# Mutational analysis of an antibody Fv designed against glutaredoxin

The target was glutaredoxin from Pentapetalae: MGTDVKLRADSAIDRLVKENKVVAFIKGSRSAPLCGFSQRVVGILENQGVDYESVDVLDEGYNSGLRETLKKYSNWPTFPQIFVNGELLGGFDILSSMQEKGELSSLSKK

The starting Fv, numbered sequentially along each chain, was: VH: QVQLQQSGPELVKPGASVKISCKASGYIFIAFFMSWVKQRPGEGPEWIGRIRPLNGDTSSTGKFKDKATLTADKSSNTAYIHLSSLTSEDSAVYFCARDSITHGFTYWGQGTTLTVSS VL: DIQMTQSPASLSASVGEAVTITCRLSENVGKFLAWYQQKQGKSPQLLVYRASNLREGVPSRFSGSGSGTQFSLKINSLQPEDFGTYYCQHISRTPLTFGGGTKLEIK

This is the structural model for those sequences.
Amino acid sequence: MGTDVKLRADSAIDRLVKENKVVAFIKGSRSAPLCGFSQRVVGILENQGVDYESVDVLDEGYNSGLRETLKKYSNWPTFPQIFVNGELLGGFDILSSMQEKGELSSLSKK
Amino acid sequence: QVQLQQSGPELVKPGASVKISCKASGYIFIAFFMSWVKQRPGEGPEWIGRIRPLNGDTSSTGKFKDKATLTADKSSNTAYIHLSSLTSEDSAVYFCARDSITHGFTYWGQGTTLTVSS
Amino acid sequence: DIQMTQSPASLSASVGEAVTITCRLSENVGKFLAWYQQKQGKSPQLLVYRASNLREGVPSRFSGSGSGTQFSLKINSLQPEDFGTYYCQHISRTPLTFGGGTKLEIK
Repeated sequence: MGTDVKLRADSAIDRLVKENKVVAFIKGSRSAPLCGFSQRVVGILENQGVDYESVDVLDEGYNSGLRETLKKYSNWPTFPQIFVNGELLGGFDILSSMQEKGELSSLSKK
Repeated sequence: QVQLQQSGPELVKPGASVKISCKASGYIFIAFFMSWVKQRPGEGPEWIGRIRPLNGDTSSTGKFKDKATLTADKSSNTAYIHLSSLTSEDSAVYFCARDSITHGFTYWGQGTTLTVSS
Repeated sequence: DIQMTQSPASLSASVGEAVTITCRLSENVGKFLAWYQQKQGKSPQLLVYRASNLREGVPSRFSGSGSGTQFSLKINSLQPEDFGTYYCQHISRTPLTFGGGTKLEIK
């Protein structure tokens, strides 16, 4: 199981997504998601037993400006954002479709 | 290993239509856009447009809006470009490319040569 | 559409030399600029993404730099396998246009 991560800088984002197979940028923590799409993403990942790192993009204390930095880093305007092997997959819709196609196990392989 | 396997060369007459396929393997097809690129002999690549296989959304240049139609079949992991009302100006190599939002065109198909000849 | 000017259009250099290729854009694309190498008769291959990140497997003699409207690709210590044509491309927003290319010939 991954853990929540506190991030502030573009280089830290780049390192995190390159060094961890699955990284989820969500609204809230993995134990307390703060929006419906983030909650559904966490639900899918936890139920599949995916080893992932989560980052709370709403934590202005440790992650001030992270939402805007991530939009620029990923060129993607919405959250959640799910990175796999350093590349953005998408948000809830991609995970839902992977679940429908039986492809979620690919997230657990190393 | 990621592979994009395109359909074979096409020789067609002016006014005809052609459909070029790009079969993807080795990655999660719906997770990436698929772009199509035209390259005439001696020229640089020209972006035609892209499709998001997840939901079928497309975008393209105005030049190709009425020339090219992009589709994708999630069940067969295959993207298609349909080219209509062909003229000699459409003779080129056409590439599909896996279009990563963050990384650009990370993998390319081998290209499909289209020759439009009277 | 974002206009892209790539220079030089062609370049000859010796093995072991360093070269720099430039891409200038009419509009700001942040860091969303990629570089490709194309060998004759082959598909382009990605070298650099987000202006300065080397694709895995690309030799460290390649480096990219820049942001906004001006970008460079530098090749240090040229090798015989580096000849070919190089293209920049922005990926900031559609249309995802390419530069006109730089043909690199090795002497």

All structures and binding effects were computed estimates and await experimental confirmation.

(1) VL Tyr49Phe removed the hydroxyl from a framework residue that only grazed target Lys18. Checked in silico, the variant looked equivalent to the parent sequence, which was retained. The phenylalanine made no lasting contact, suggesting that the hydroxyl contributed little in this setting.

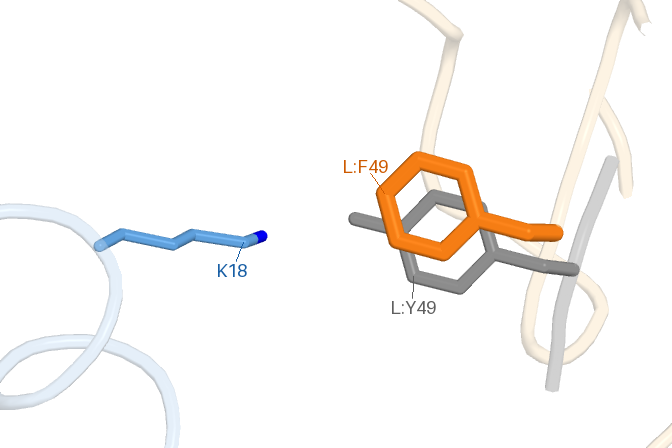
VL Tyr49Phe beside target Lys18, with the old side chain gray, the new one orange and the target residue blue. In every panel, a dashed line is a polar contact in that particular model; a bond that most other predictions lack is treated as absent in the text.

(2) VH Arg52Lys + VL Asn53Gly + VL Ser92Asn replaced residues that, respectively, rested against target Trp76, hydrogen-bonded to target Lys18 and made a backbone hydrogen bond to target Asn75. Bearing these mutations, the Fv was predicted to bind about as strongly as before, and they were not adopted. The backbone bond survived while the other two contacts disappeared, so neither seemed essential.

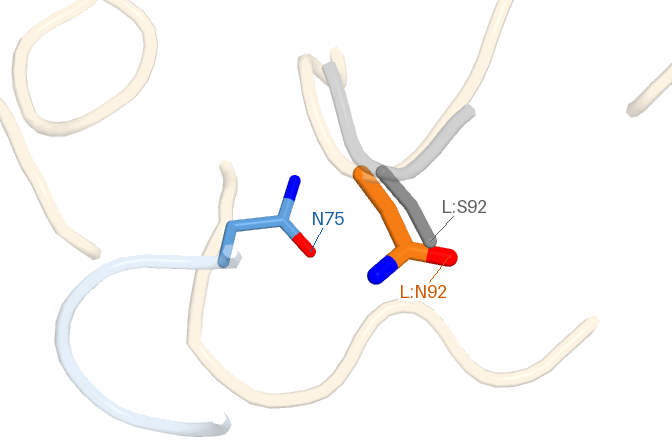
VL Ser92Asn beside target Asn75.

(3) VH Leu54Phe + VL Ile91Val + VL Ser92Asp altered a leucine lying against target Asp93 and Ile94 and two residues whose backbones bonded to target Asn75. The computed verdict was much weaker binding, and the variant was discarded. No reliable binding geometry emerged to show which mutation was responsible.

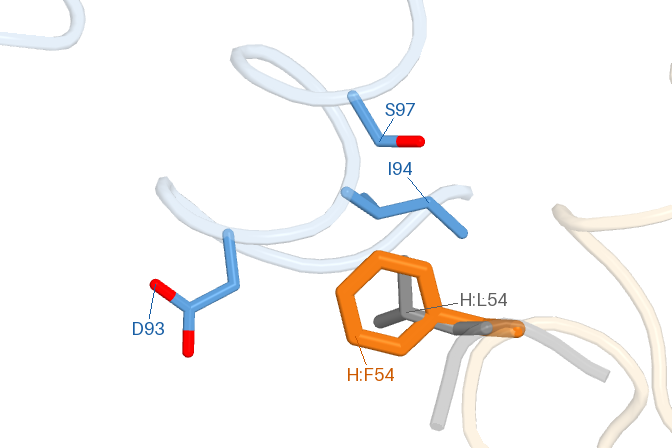
VH Leu54Phe near target Asp93, Ile94 and Ser97.

(4) In VH Ile101Arg + VL Phe32Ile + VL Ser92His, all three original residues contacted target Asn75; the isoleucine also met target Trp76, and the phenylalanine target Lys72 and Tyr73. In silico, this looked like a weaker binder and was set aside. The complex could not be modelled with confidence, leaving the cause open.

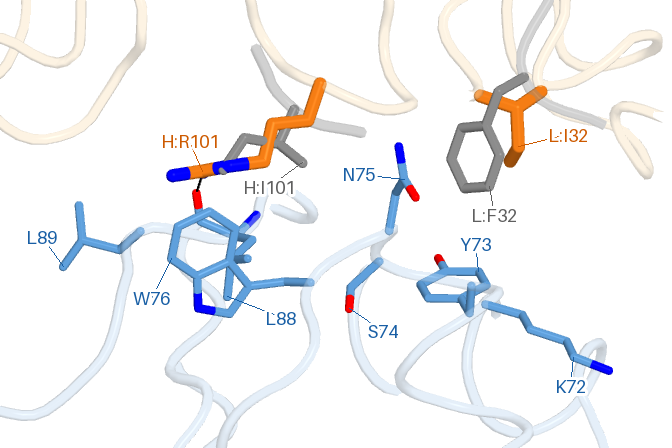
VH Ile101Arg + VL Phe32Ile along target Lys72 to Trp76.

(5) VH Arg52Tyr + VH Ile101Ser + VL Asn53Phe changed two neighbours of target Trp76 and the hydrogen-bond partner of target Lys18. With these mutations, the Fv was predicted to bind more strongly and became the parent sequence. VH Tyr52 made only glancing contacts, but VH Ser101 hydrogen-bonded to the backbone of target Ser74. VL Phe53 lay across target Asp10, Ser11 and Asp14, and VL Tyr49 gained a hydrogen bond to the last of these. An aromatic face covering the helix and a small hydroxyl reaching the backbone may both have helped.

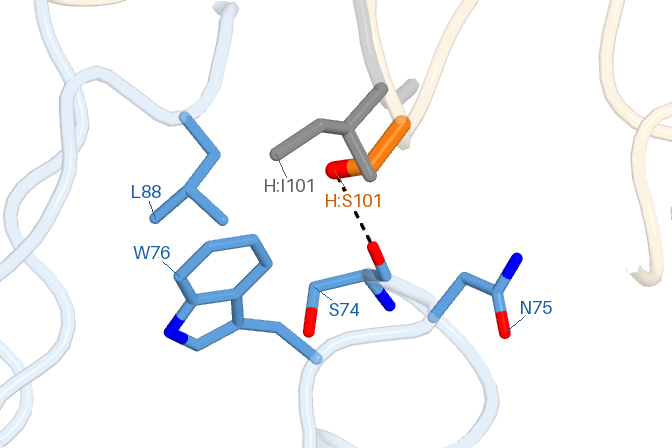
VH Ile101Ser near target Ser74, Asn75 and Trp76.

(6) VH Arg98Tyr + VH Ser100Leu + VL Ser92Lys replaced a salt-bridge partner and a hydrogen-bond partner of target Glu87, along with a serine bonded through its backbone to target Asn75. Predicted binding worsened greatly, and the parent sequence was kept. No dependable pose was found, although depriving the glutamate of two polar partners was a plausible cause.

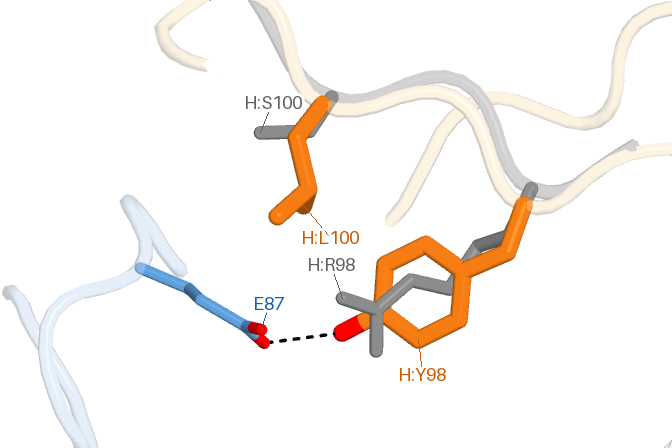
VH Arg98Tyr + VH Ser100Leu around target Glu87.

(7) VH Leu54Asn + VH Thr106Asn placed amides where leucine had touched target Ile94 and threonine had scarcely reached target Glu87. Assessed in silico, the variant looked stronger and was carried forward. VH Asn54 kept the existing contact and hydrogen-bonded to target Ser97, VH Asn106 bonded to target Glu87, and VH Asn77 gained a bond to target Lys101. The added hydrogen bonds probably accounted for the gain, though neither mutation was tested alone.

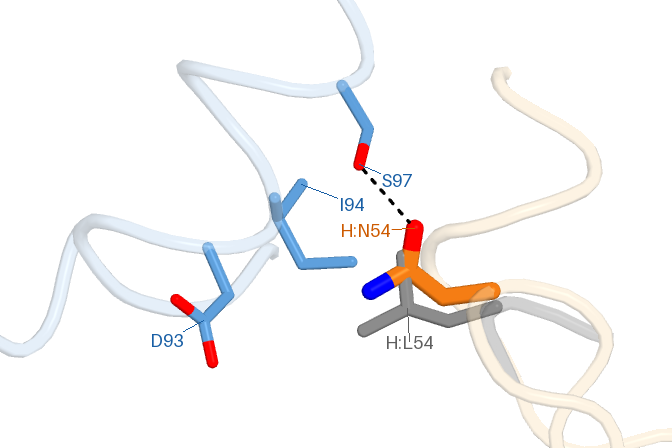
VH Leu54Asn near target Asp93, Ile94 and Ser97.

(8) VL Lys31Arg exchanged a lysine that had no persistent target contact. Bearing the arginine, the Fv was expected to bind with essentially unchanged strength, so the parent sequence stood. A salt bridge formed with target Asp10, but its benefit may have been offset by the cost of desolvating and ordering the charged side chains.

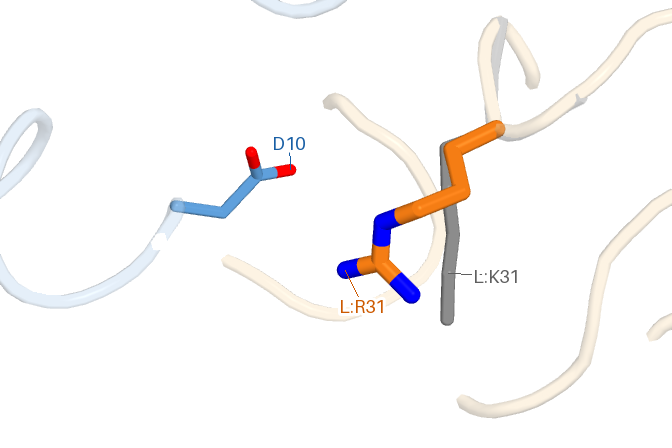
VL Lys31Arg beside target Asp10.

(9) VH Phe32Leu + VH Tyr52Ile + VH Ser100His changed a ring resting on target Glu87, a tyrosine brushing target Trp76 and Ile94, and a serine hydrogen-bonded to that glutamate. The modelled verdict was far poorer binding, and the variant was dropped. Its placement was uncertain, so disruption around target Glu87 remained only a possible explanation.

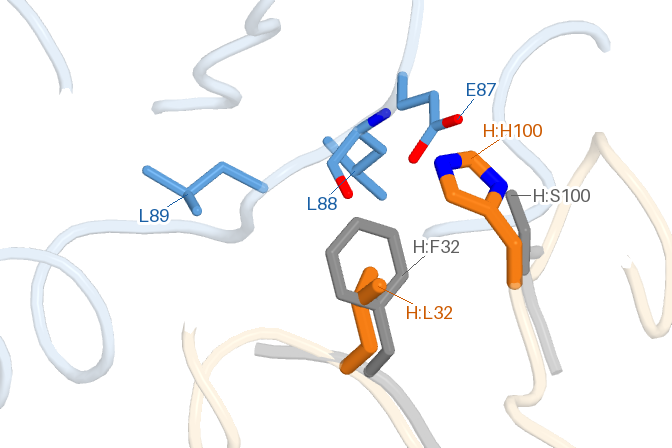
VH Phe32Leu + VH Ser100His near target Glu87, Leu88 and Leu89.

(10) VH Ile28Tyr + VL Ser92Ala replaced an isoleucine nestled against target Leu89, Met98 and Glu103 and a serine whose backbone bonded to target Asn75. Checked in silico, the pair looked detrimental and was not kept. VL Ala92 preserved the backbone bond, while VH Tyr28 lost target Glu103 but hydrogen-bonded to target Ser106. VH Asn54 gained a bond to target Asp93, and VH Asn77 lost its bond to target Lys101. These mixed changes did not clearly explain the decline.

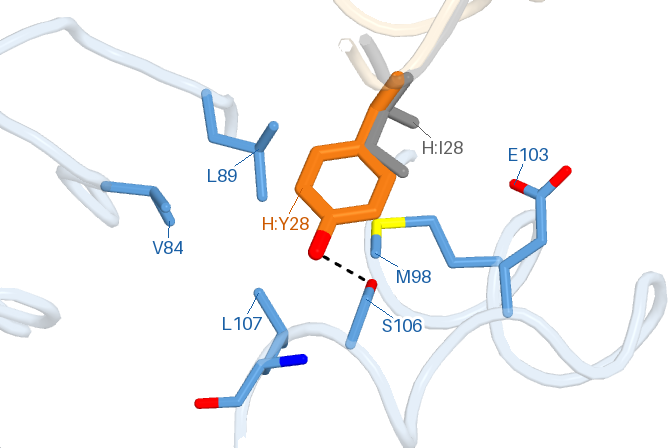
VH Ile28Tyr among target Leu89, Met98, Glu103 and Ser106.

(11) VH Ile28Tyr + VL Phe32Ala + VL Ser92Ala repeated that pair and also removed the ring contacting target Lys72, Tyr73 and Asn75. With all three mutations, the Fv was predicted to bind more tightly and became the parent sequence. VL Ala32 made no stable contact, and VL Ala92 only skimmed target Asn75. VH Tyr28 kept all the isoleucine's partners while bonding to target Ser106, and VH Asn54 switched its hydrogen bond from target Ser97 to Asp93. Comparison with variant 10 isolated VL Phe32Ala as beneficial in this background, perhaps because losing the ring let the Fv settle better elsewhere.

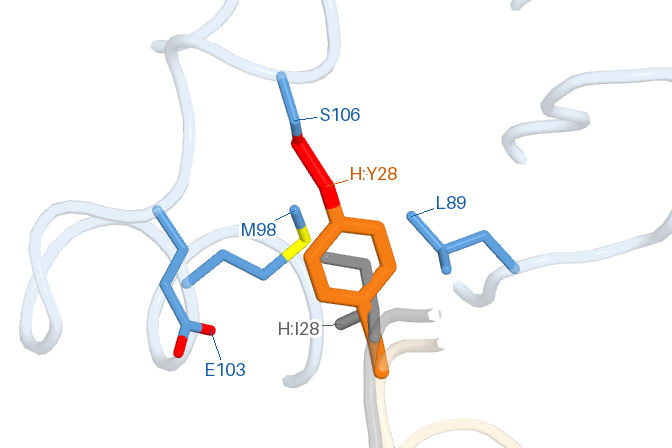
VH Ile28Tyr with target Leu89, Met98, Glu103 and Ser106.

(12) VH Thr102Ile put a larger, nonpolar side chain where threonine had met target Ser74 and Phe83. The computed verdict was weaker binding, and threonine was retained. The isoleucine additionally reached target Tyr73, but among several shifts elsewhere, VH Ser100 lost its hydrogen bond to target Glu87. The extra bulk may have displaced CDR-H3.

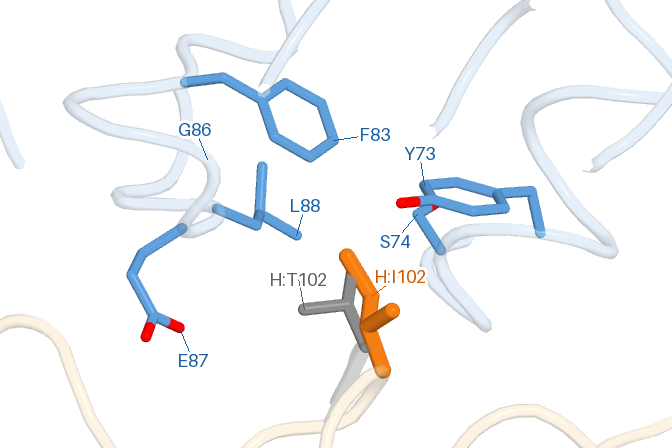
VH Thr102Ile near target Tyr73, Ser74 and Phe83.

(13) VH Ile30Val + VH Arg98Gly + VL Leu54Tyr altered residues that, respectively, leaned on target Ile94, formed the salt bridge with target Glu87 and grazed target Lys18. In silico, the variant looked much weaker and was rejected. No trustworthy pose resulted, but glycine could not supply the salt bridge, making that loss a likely contributor.

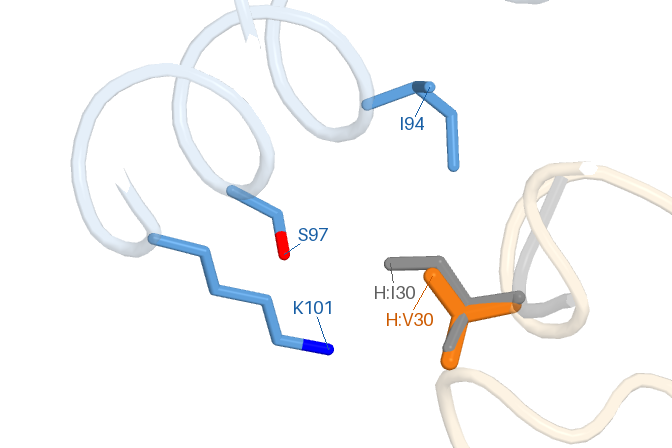
VH Ile30Val near target Ile94, Ser97 and Lys101, with the variant superimposed on the earlier design's pose.

(14) VH Phe32Gly deleted the aromatic side chain lying against target Glu87. Bearing this mutation, the Fv was predicted to bind less strongly, and the parent sequence was kept. The glycine made only marginal contact with target Leu89, VH Ala31 lost target Ile94, and VH Ser100 no longer bonded to target Glu87. The ring therefore seemed to support neighbouring interactions, although glycine's flexibility could also have loosened the loop.

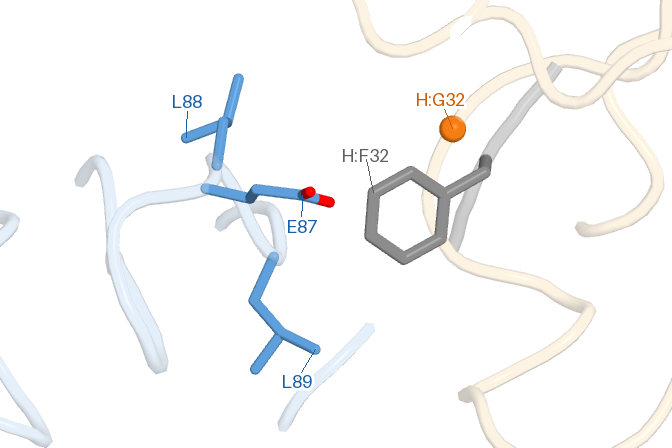
VH Phe32Gly beside target Glu87, Leu88 and Leu89.

(15) VH Ile30Leu + VL Tyr49Leu + VL Phe53Tyr changed the isoleucine against target Ile94, the tyrosine now hydrogen-bonded to target Asp14 and Lys18, and the ring covering target Asp10, Ser11 and Asp14. Predicted binding deteriorated sharply, and the variant was discarded. The model gave no reliable arrangement, though leucine's inability to replace the tyrosine's hydrogen bonds may have mattered.

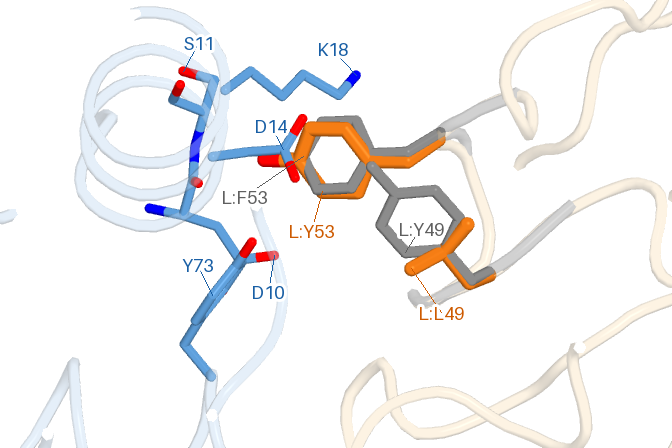
VL Tyr49Leu + VL Phe53Tyr near target Asp10, Ser11, Asp14 and Lys18, with the variant superimposed on the earlier design's pose.

(16) VH Ile30Trp + VH Ala31Gly + VL Lys31Ile replaced two residues touching target Ile94, the alanine also meeting target Leu89, and a lysine just reaching target Asp10. Evaluated in silico, the variant looked far weaker and was not adopted. VH Trp30 lay against target Lys101 instead, while VH Gly31 and VL Ile31 made only faint contacts. VH Lys74 approached the like-charged target Lys101, and VL Arg50 lost a salt bridge to target Asp10. Poorer hydrophobic packing and less favorable electrostatics probably combined.

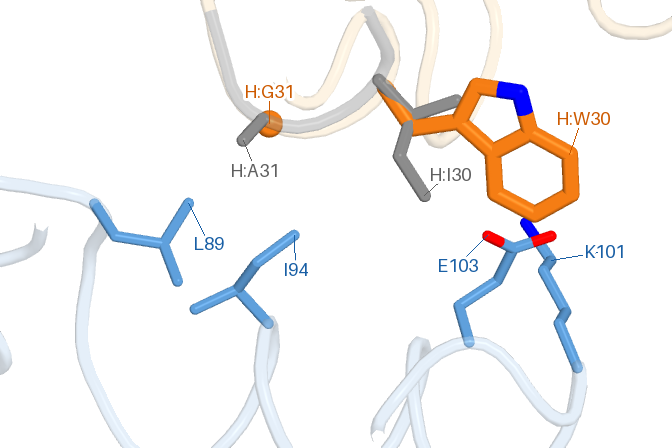
VH Ile30Trp + VH Ala31Gly near target Leu89, Ile94 and Lys101, with the old binder superimposed on the new pose.

(17) VH Arg98Val + VH Ser100Thr changed only the arginine salt-bridged to target Glu87 and the serine hydrogen-bonded to it. With this pair, the Fv was predicted to bind much less strongly, and the parent sequence remained. No convincing pose emerged. Since threonine retained a hydroxyl, the missing positive charge was the likelier cause, consistent with variants 6 and 13.

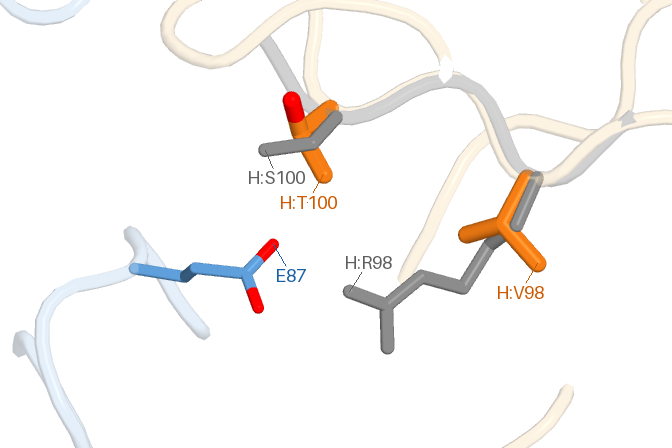
VH Arg98Val + VH Ser100Thr around target Glu87, with the variant superimposed on the earlier design's pose.

(18) VH His103Ile replaced a histidine resting against target Glu87. The computed verdict was improved binding, and the mutation was adopted. The isoleucine kept that contact, and neighbouring VH Thr102 gained one with target Tyr73. The branched side chain may have seated CDR-H3 better, although the contacts offered only a partial explanation.

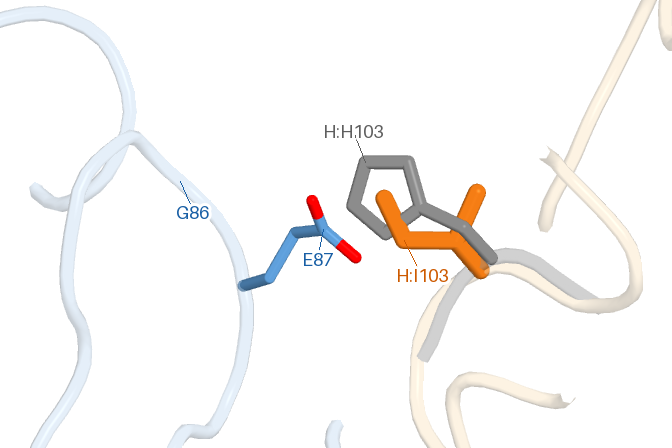
VH His103Ile beside target Gly86 and Glu87.

Variant 18 was the best design overall, with far better predicted binding than the starting Fv. It carried Ile28Tyr + Arg52Tyr + Leu54Asn + Ile101Ser + His103Ile + Thr106Asn in VH and Phe32Ala + Asn53Phe + Ser92Ala in VL.

Its sequence was: VH: QVQLQQSGPELVKPGASVKISCKASGYYFIAFFMSWVKQRPGEGPEWIGRIYPNNGDTSSTGKFKDKATLTADKSSNTAYIHLSSLTSEDSAVYFCARDSSTIGFNYWGQGTTLTVSS VL: DIQMTQSPASLSASVGEAVTITCRLSENVGKALAWYQQKQGKSPQLLVYRASFLREGVPSRFSGSGSGTQFSLKINSLQPEDFGTYYCQHIARTPLTFGGGTKLEIK

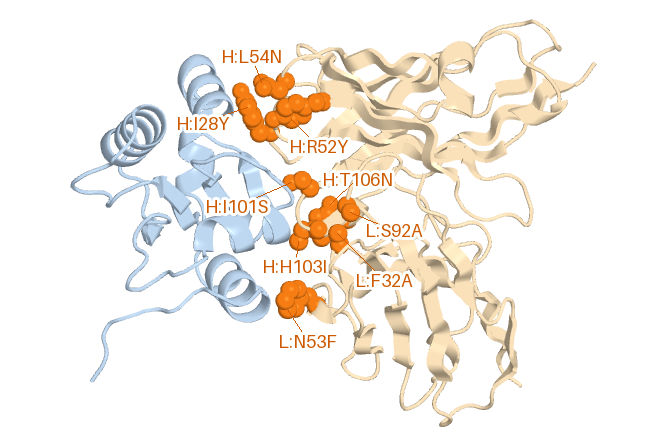
The final complex, with the target pale blue, the binder pale orange and side chains differing from the start shown as orange spheres.

Taken together, the predictions favored a binder that surrounded target Glu87 with a positive charge (VH Arg98), hydrogen-bond donors (VH Ser100 and Asn106) and nonpolar packing (VH Phe32 and Ile103). Target Leu89 and Ile94 suited the compact hydrophobic pair VH Ile30 and Ala31, flanked by VH Tyr28 and Asn54. Small hydroxyl-bearing residues, VH Ser101 and Thr102, fitted beside target Ser74, while aromatic VH Phe33 and Tyr52 met target Trp76. The target helix from Asp10 to Lys18 was engaged by the hydroxyl of VL Tyr49, the charge of VL Arg50 and the ring of VL Phe53. Alanine was preferred to the original VL Phe32 in the one background that isolated it.

The predictions disfavored removing the VH Phe32 ring or enlarging VH Thr102 to isoleucine. Every variant that replaced VH Arg98, Ser100 or Ile30 also fared far worse, though these positions were only ever changed alongside others. An added contact did not by itself ensure better predicted binding, and preserving the interactions around target Glu87 appeared to matter more.